What a HEAT repeat protein asks of a minibinder

A lone tyrosine marks the largely helical binding site on this target, a HEAT repeat protein from Zetaproteobacteria, or possibly one domain of it.

Target sequence: MVEEFANDEERTLFLLETLLNKNESLQLRDSAATYLGHHDSDKALKSLIECACNDHEDARLLTACGDAIAEIWDRNKNFDIDVVLAQVAIPAQLEIRGWINSK

Starting binder, an 89-residue minibinder: QRRRLIREFLEFKIAKIFRRTIRRARYLASQIKKNGGKQGPKEFGFLIAASLRQLRPFFVRQLEKLIYDFLNNAPEDFRFYRLANRRER

Co-folded model of the target and the binder:
């Protein structure tokens, strides 16, 4: 296990690999999604949306992905959230709508 | 100290669950307010009941998963938390 990352890019890639690994525990995938919301990487956003669009993922993971997507959107406002809402699974959609409503 | 870091880890997880639940509750309340003006008293009551039925399982499932993960995987998840959120001071 890497004990420390040299930069945010390496940390982001580690989190992305964890999120997208369907053999990884849901606990770690949930955590990866949550922590990716703290990064402004295009790769992070793309991976979160990809995961959030898969209706077969656990609802808890989908909620975490929606939360992270909304957090990134709220910070940057550099993409169309309605486009994302149209394609993500319901647990992610509800979380994003809740975030927008709290603004 | 390791004990302090474990406390911070748990507080982070629990705070996230509460914030998500509060946001969901506020969204549902806004939907009730928007739709309730178009409905009669009975239909409004059904809308409230259906919305409230969503909140308890939403909160409970997140808390149950946290407890289960803590009991079964805490060392690995805590190590992951340290790697993901480490900051130099």
């Amino acid at each position: 296990m890497v004990e420390e990352f040299a930069n945010d890019e390496e940390r982001t890639l580690f989190l992305l690999e964890t999120l997208l690994n369907k053999n990884e525990s849901l606990q770690l995938r949930d955590s990866a999604a949550t922590y990716l919301g703290h990064h402004d990487s295009d790769k992070a956003l793309k991976s979160l949306i990809e995961c959030a669009c898969n209706d077969h993922e656990d609802a808890r993971l989908l909620t975490a992905c929606g939360d992270a997507i909304a957090e990134i959107w709220d910070r940057n406002k550099n993409f169309d959230i309605d486009v994302v809402l149209a394609q993500v699974a319901i647990p992610a959609q509800l979380e994003i709508r809740g975030w927008i409503n709290s603004k | 100290q390791r004990r302090r870091l474990i406390r911070e880890f748990l507080e982070f997880k629990i705070a996230k669950i509460f914030r998500r639940t509060i946001r969901r509750a506020r969204y549902l309340a806004s939907q009730i307010k928007k739709n309730g003006g178009k409905q009669g008293p009975k239909e409004f009551g059904f809308l409230i009941a259906a919305s409230l039925r969503q909140l308890r399982p939403f909160f409970v499932r997140q808390l149950e998963k946290l407890i289960y993960d803590f009991l079964n995987n805490a060392p690995e998840d805590f190590r992951f938390y340290r790697l993901a959120n480490r900051r130099e001071r």

All structures here are computed, and every verdict on binding is a prediction from a modeled interface rather than a measurement. Each variant mutates the working design, the best binder so far, and is compared with it.

1. What effect do R20G and R23Y, both in helix 1, have on affinity for the target? Predicted affinity decreases. In the starting binder, R20 forms a salt bridge with target D67 and rests against E95, while R23 pairs with both acids and lies over target G98 and W99. The variant cannot be placed reliably. Removing positive charge opposite an acidic patch is a likely cause, though the mutations cannot be judged separately. Neither is kept.

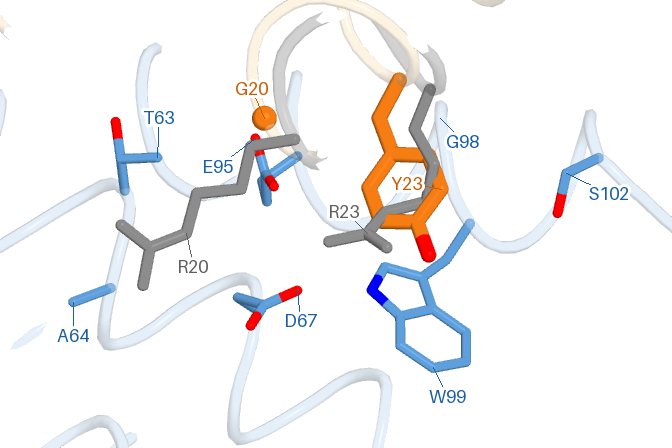
R20G and R23Y near target D67, E95, G98 and W99, with old side chains in gray, new ones in orange and target residues in blue. The close-ups each come from a single predicted structure, whose polar contacts are dashed; the text counts only contacts that most of the models share.

2. How would R20I in helix 1 and F80Q in helix 3 change the interaction? They would be expected to weaken it. Isoleucine cannot reproduce the salt bridge from binder R20 to target D67. Binder F80 occupies a mostly hydrophobic pocket of target F14, L15, T18, L28, S31, A32 and Y35, which polar glutamine probably suits less well. With no dependable pose for the variant, either could be responsible, and both are dropped.

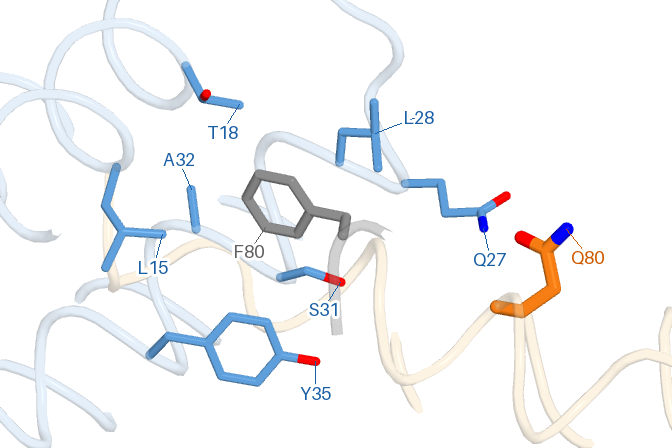
F80Q, with the variant laid onto the earlier pose, near target L15, T18, L28, A32 and Y35.

3. What is the expected affinity change for R26L, in helix 1? None to speak of. Arginine and leucine both make a backbone hydrogen bond with target N101, which may explain why the side chain matters little. A few contacts shift elsewhere, and the working design keeps R26.

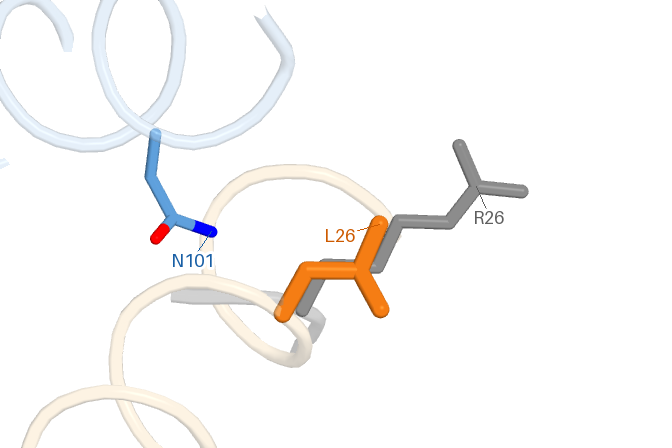
R26L beside target N101.

4. How does affinity respond to K65L in helix 2, F80R and Y81F in helix 3, and R87N in the final loop? It is predicted to increase, and all four mutations enter the working design. The pose shifts, and the pocket changes hands. Binder F81, whose predecessor touched only target Y35, now also meets F14, L15, L28, S31 and A32, while binder R80 retains only target F14. Binder K65 lay against target R60, a like charge, whereas leucine also reaches L26, Q27 and D30. Position 87 makes no lasting contact either way, and binder K16 gains a salt bridge to target E71. Better nonpolar packing plausibly helps, but no single mutation can take the credit.

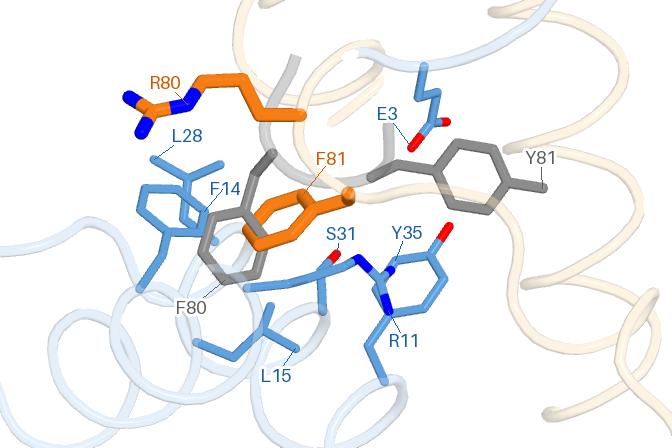
F80R and Y81F, with the old binder laid onto the new pose, near target F14, L15, L28, S31 and Y35.

5. What would K16L, in helix 1, do to the interaction? It would weaken it sharply, according to the prediction. The lysine lies along target T34 and forms a salt bridge with E71. Leucine offers a greasy surface but no charge, and the variant finds no convincing placement. This position appears to need lysine's reach and polar tip, so K16 stays.

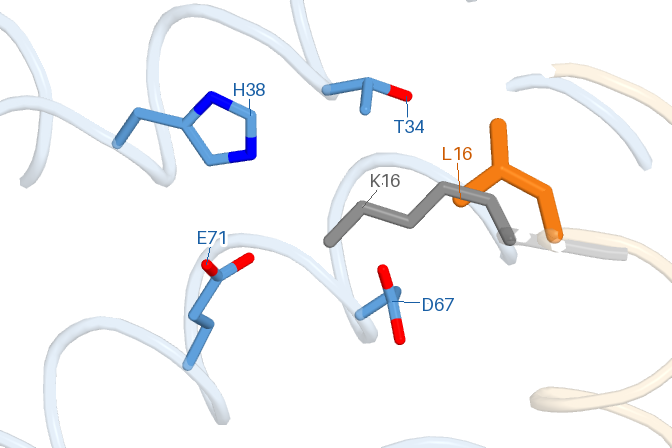
K16L near target T34, H38, D67 and E71.

6. What affinity change is expected from S30A in helix 1 with F81Y in helix 3? A large decrease. Alanine lacks the hydroxyl with which binder S30 hydrogen-bonds to target N101. Tyrosine, the original residue at 81, adds a hydroxyl to a ring now seated among target F14, L15 and L28, where it may fit poorly. The variant's pose is too uncertain to show which matters more, and both are discarded.

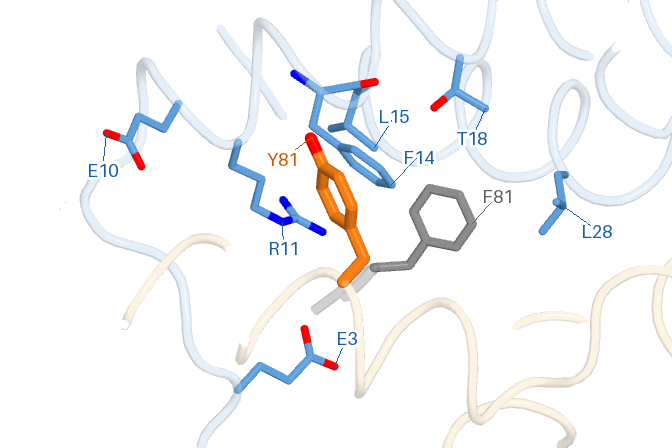
F81Y, with the variant laid onto the earlier pose, near target R11, F14, L15, T18 and L28.

7. What effect do R61S in helix 2 and R82A in helix 3 have on affinity? Modeled affinity increases, and both are carried forward. Binder R61 sat against target R60. Serine keeps that contact and adds a backbone hydrogen bond, perhaps also relieving repulsion between the arginines. Binder R82 only grazed target Y35, so alanine gives up little. Elsewhere, binder R24 gains a hydrogen bond to the backbone of target P91. Each mutation's share is unknown.

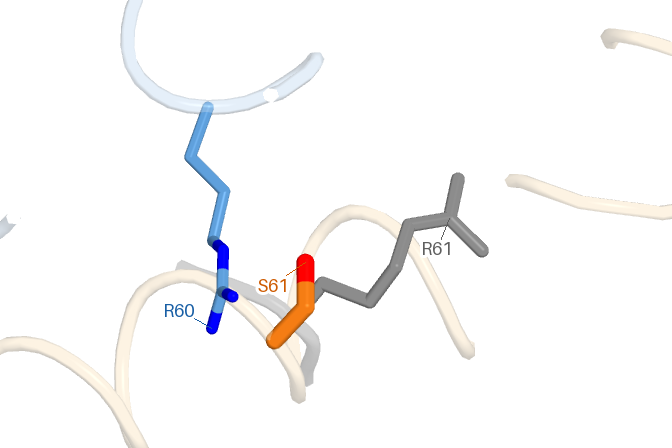
R61S beside target R60.

8. How would D69G, in helix 2, change the interaction? The prediction is that it likely wouldn't. The aspartate rests against target Q27, which glycine scarcely reaches. New hydrogen bonds, from binder N73 to target S25 and a backbone one between binder F81 and target Y35, may offset the loss. The working design is unchanged.

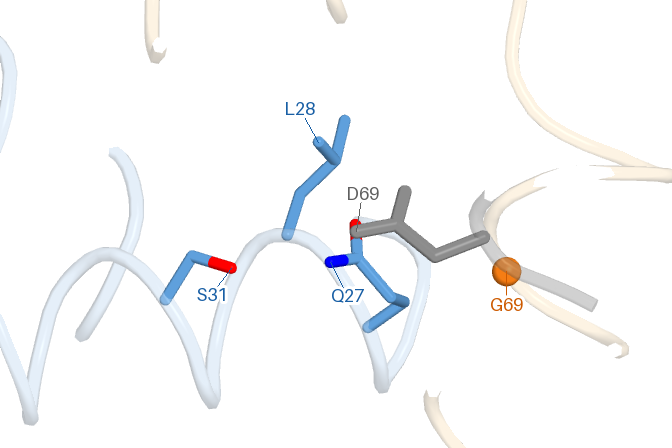
D69G near target Q27, L28 and S31.

9. What is the expected affinity change for F12V and R23K in helix 1, combined with L47M and L65Q in helix 2? A decrease. Binder F12 spreads across target T34, Y35 and H38, and the smaller valine holds none of them. Lysine at 23 preserves the salt bridges to target D67 and E95, but methionine at 47 loses touch with target I90. Glutamine at 65 hydrogen-bonds to target R60 while giving up Q27 and D30. Lost packing is a reasonable explanation, although binder K16 also loses target E71. None of the four is adopted.

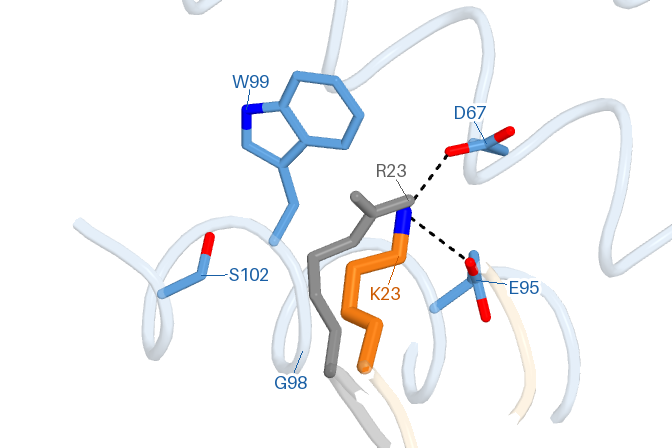
R23K near target D67, E95, G98, W99 and S102.

10. How does affinity respond to Y27D in helix 1 and A84E in helix 3? It is predicted to fall steeply. The ring of binder Y27 covers target R97, G98 and N101, and binder A84 tucks against target F5 and R11. Despite the nearby arginines, the acidic variant yields no trustworthy pose. Losing a broad ring or crowding a small residue's space could each be costly. Both mutations are set aside.

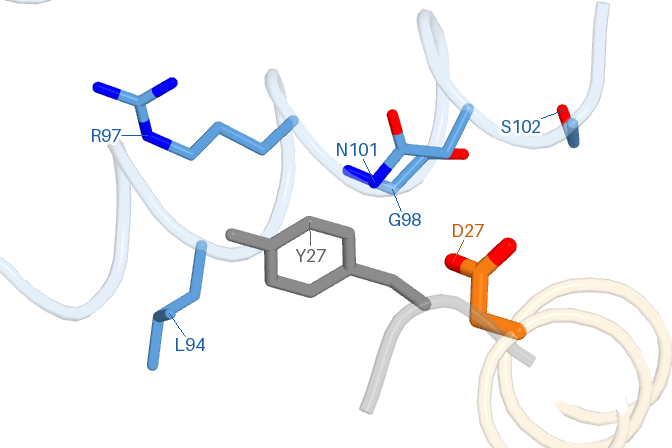
Y27D near target L94, R97, G98, N101 and S102.

11. What would K13M in helix 1 and R86P in the final loop do to the interaction? They would be expected to strengthen it, and both join the working design. Methionine trades lysine's salt bridge to target D30 and hydrogen bond to S31 for packing against S31 and T34. Binder R86 had no stable partner, whereas proline settles against target Y35 and H38. Binder K16 loses its salt bridge to target D67 but gains a hydrogen bond to H38. Together, the mutations seem to give a closer fit along this target helix.

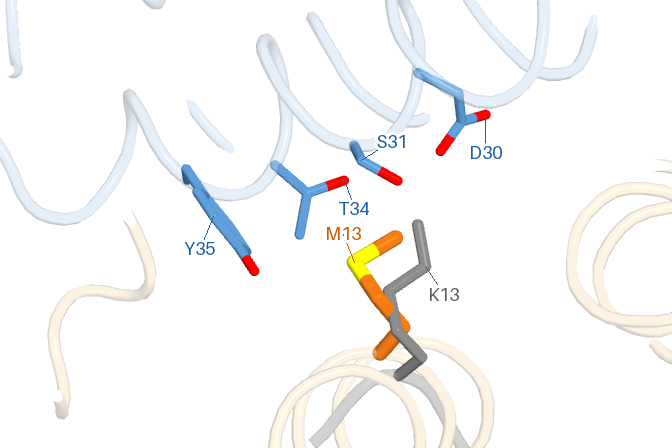
K13M near target D30, S31, T34 and Y35.

12. What affinity change is expected from N85D, in the final loop? A large decrease, so N85 stays. Both side chains touch target Y35, and aspartate adds a hydrogen bond to H38. Meanwhile, binder K16 loses its hold on target H38, and binder M13 leaves target T34. The new bond may come at its neighbors' expense, but these contacts do not explain so large a drop.

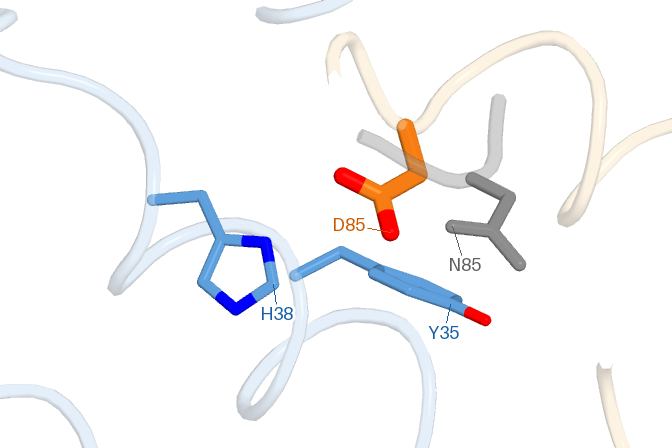
N85D beside target Y35 and H38.

13. What effect does D69G have on affinity in the present working design? Predicted affinity increases, and the glycine is kept. As in variant 8, contact with target Q27 nearly vanishes. This time binder N73 meets target L28, binder A84 makes a backbone hydrogen bond with target H39, and binder R89 pairs with target D8. The benefit seems indirect and dependent on the surrounding sequence, since the same mutation was neutral before K13M and R86P.

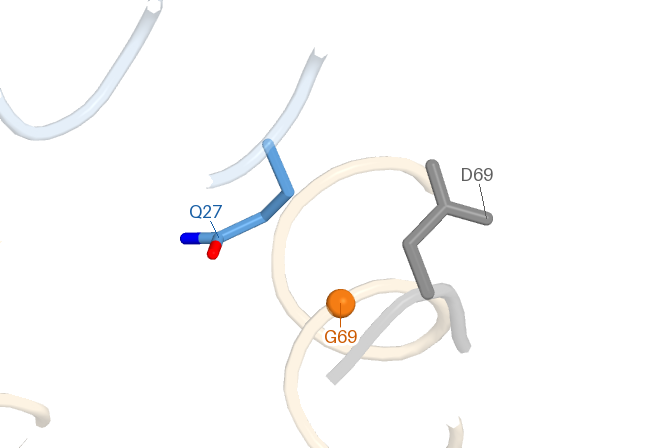
D69G beside target Q27.

14. How would R80A, in helix 3, change the interaction? It would weaken it in the model, so R80 remains. The arginine now lies against target F14 and forms a salt bridge with E4, while alanine keeps only F14. Binder A84 and P86 also lose target H39, and binder R89 loses target D8. The arginine may therefore help position the binder's tail.

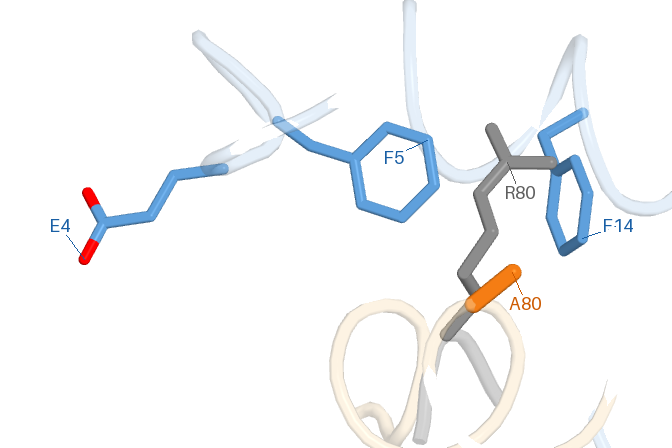
R80A near target E4, F5 and F14.

15. What is the expected affinity change for A15G in helix 1 with N85D in the final loop? Essentially none, and neither is retained. Binder position 15 has no steady partner before or after. Aspartate at 85 again touches target Y35 and bonds to H38, while binder K16 again loses its hydrogen bond there. That exchange alone thus cannot account for variant 12. Either G69 or G15 might soften the penalty, but the contacts do not show how.

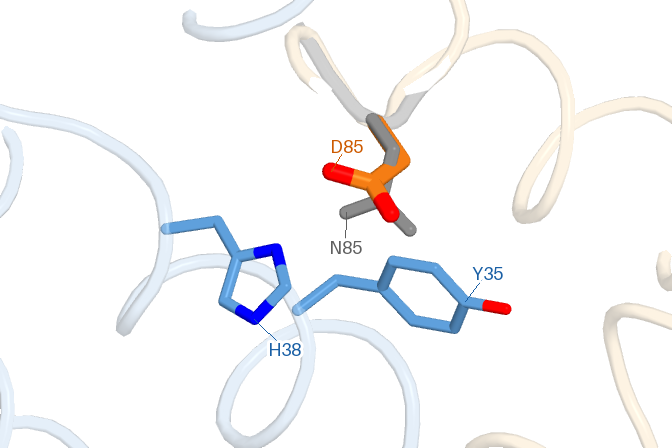
N85D next to target Y35 and H38.

16. How does affinity respond to R24L in helix 1 and A49E in helix 2? Computed affinity drops greatly, and both are rejected. Binder R24 leans on target L94 and forms a salt bridge with E95, and leucine keeps neither contact. Position 49 has no lasting target contact with either side chain. Losing the arginine is the more visible explanation, though glutamate could also disturb the binder itself.

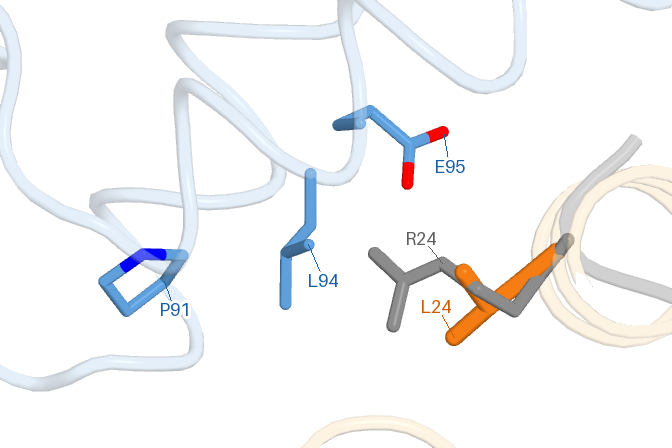
R24L near target P91, L94 and E95.

The best design overall is variant 13, which carries K13M, R61S, K65L, D69G, F80R, Y81F, R82A, R86P and R87N. Its modeled interface is confident, and it is predicted to bind far better than the starting binder.

Final sequence: QRRRLIREFLEFMIAKIFRRTIRRARYLASQIKKNGGKQGPKEFGFLIAASLRQLRPFFVSQLELLIYGFLNNAPEDFRRFALANPNER

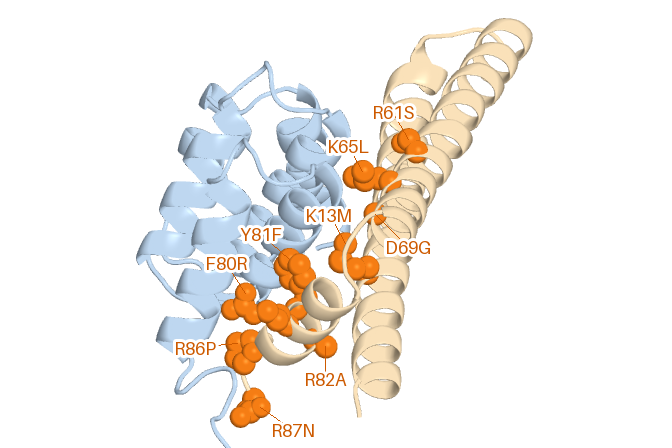
The final complex, with the target in pale blue, the binder in pale orange and side chains that differ from the start as orange spheres.

The predictions favor long, positive side chains on binder helix 1, facing the target's acids: K16 toward E71, and R20, R23 and R24 toward D67 and E95. Binder R80 plays a similar role opposite target E4. Only K16 and R80 are tested alone, so the evidence for the others is less direct.

They also favor close packing around these charges. Binder F81 fills the pocket of target F14, L15, L28 and Y35, while binder F12, M13 and P86 cover the stretch from target S31 to H39. Binder Y27 lies over target G98, with binder S30 hydrogen-bonding to target N101. Near target R60, the preferred designs have uncharged S61 and L65, and a small residue at binder position 69 is neutral or helpful.

The predictions argue against stripping the positive charges that meet the target's acids, shrinking the rings at binder positions 12 and 27, or making the pocket residue more polar, though most of these changes come in combinations. Acids at binder positions 84 and 85 also warrant caution, since no variant carrying one is predicted to bind better.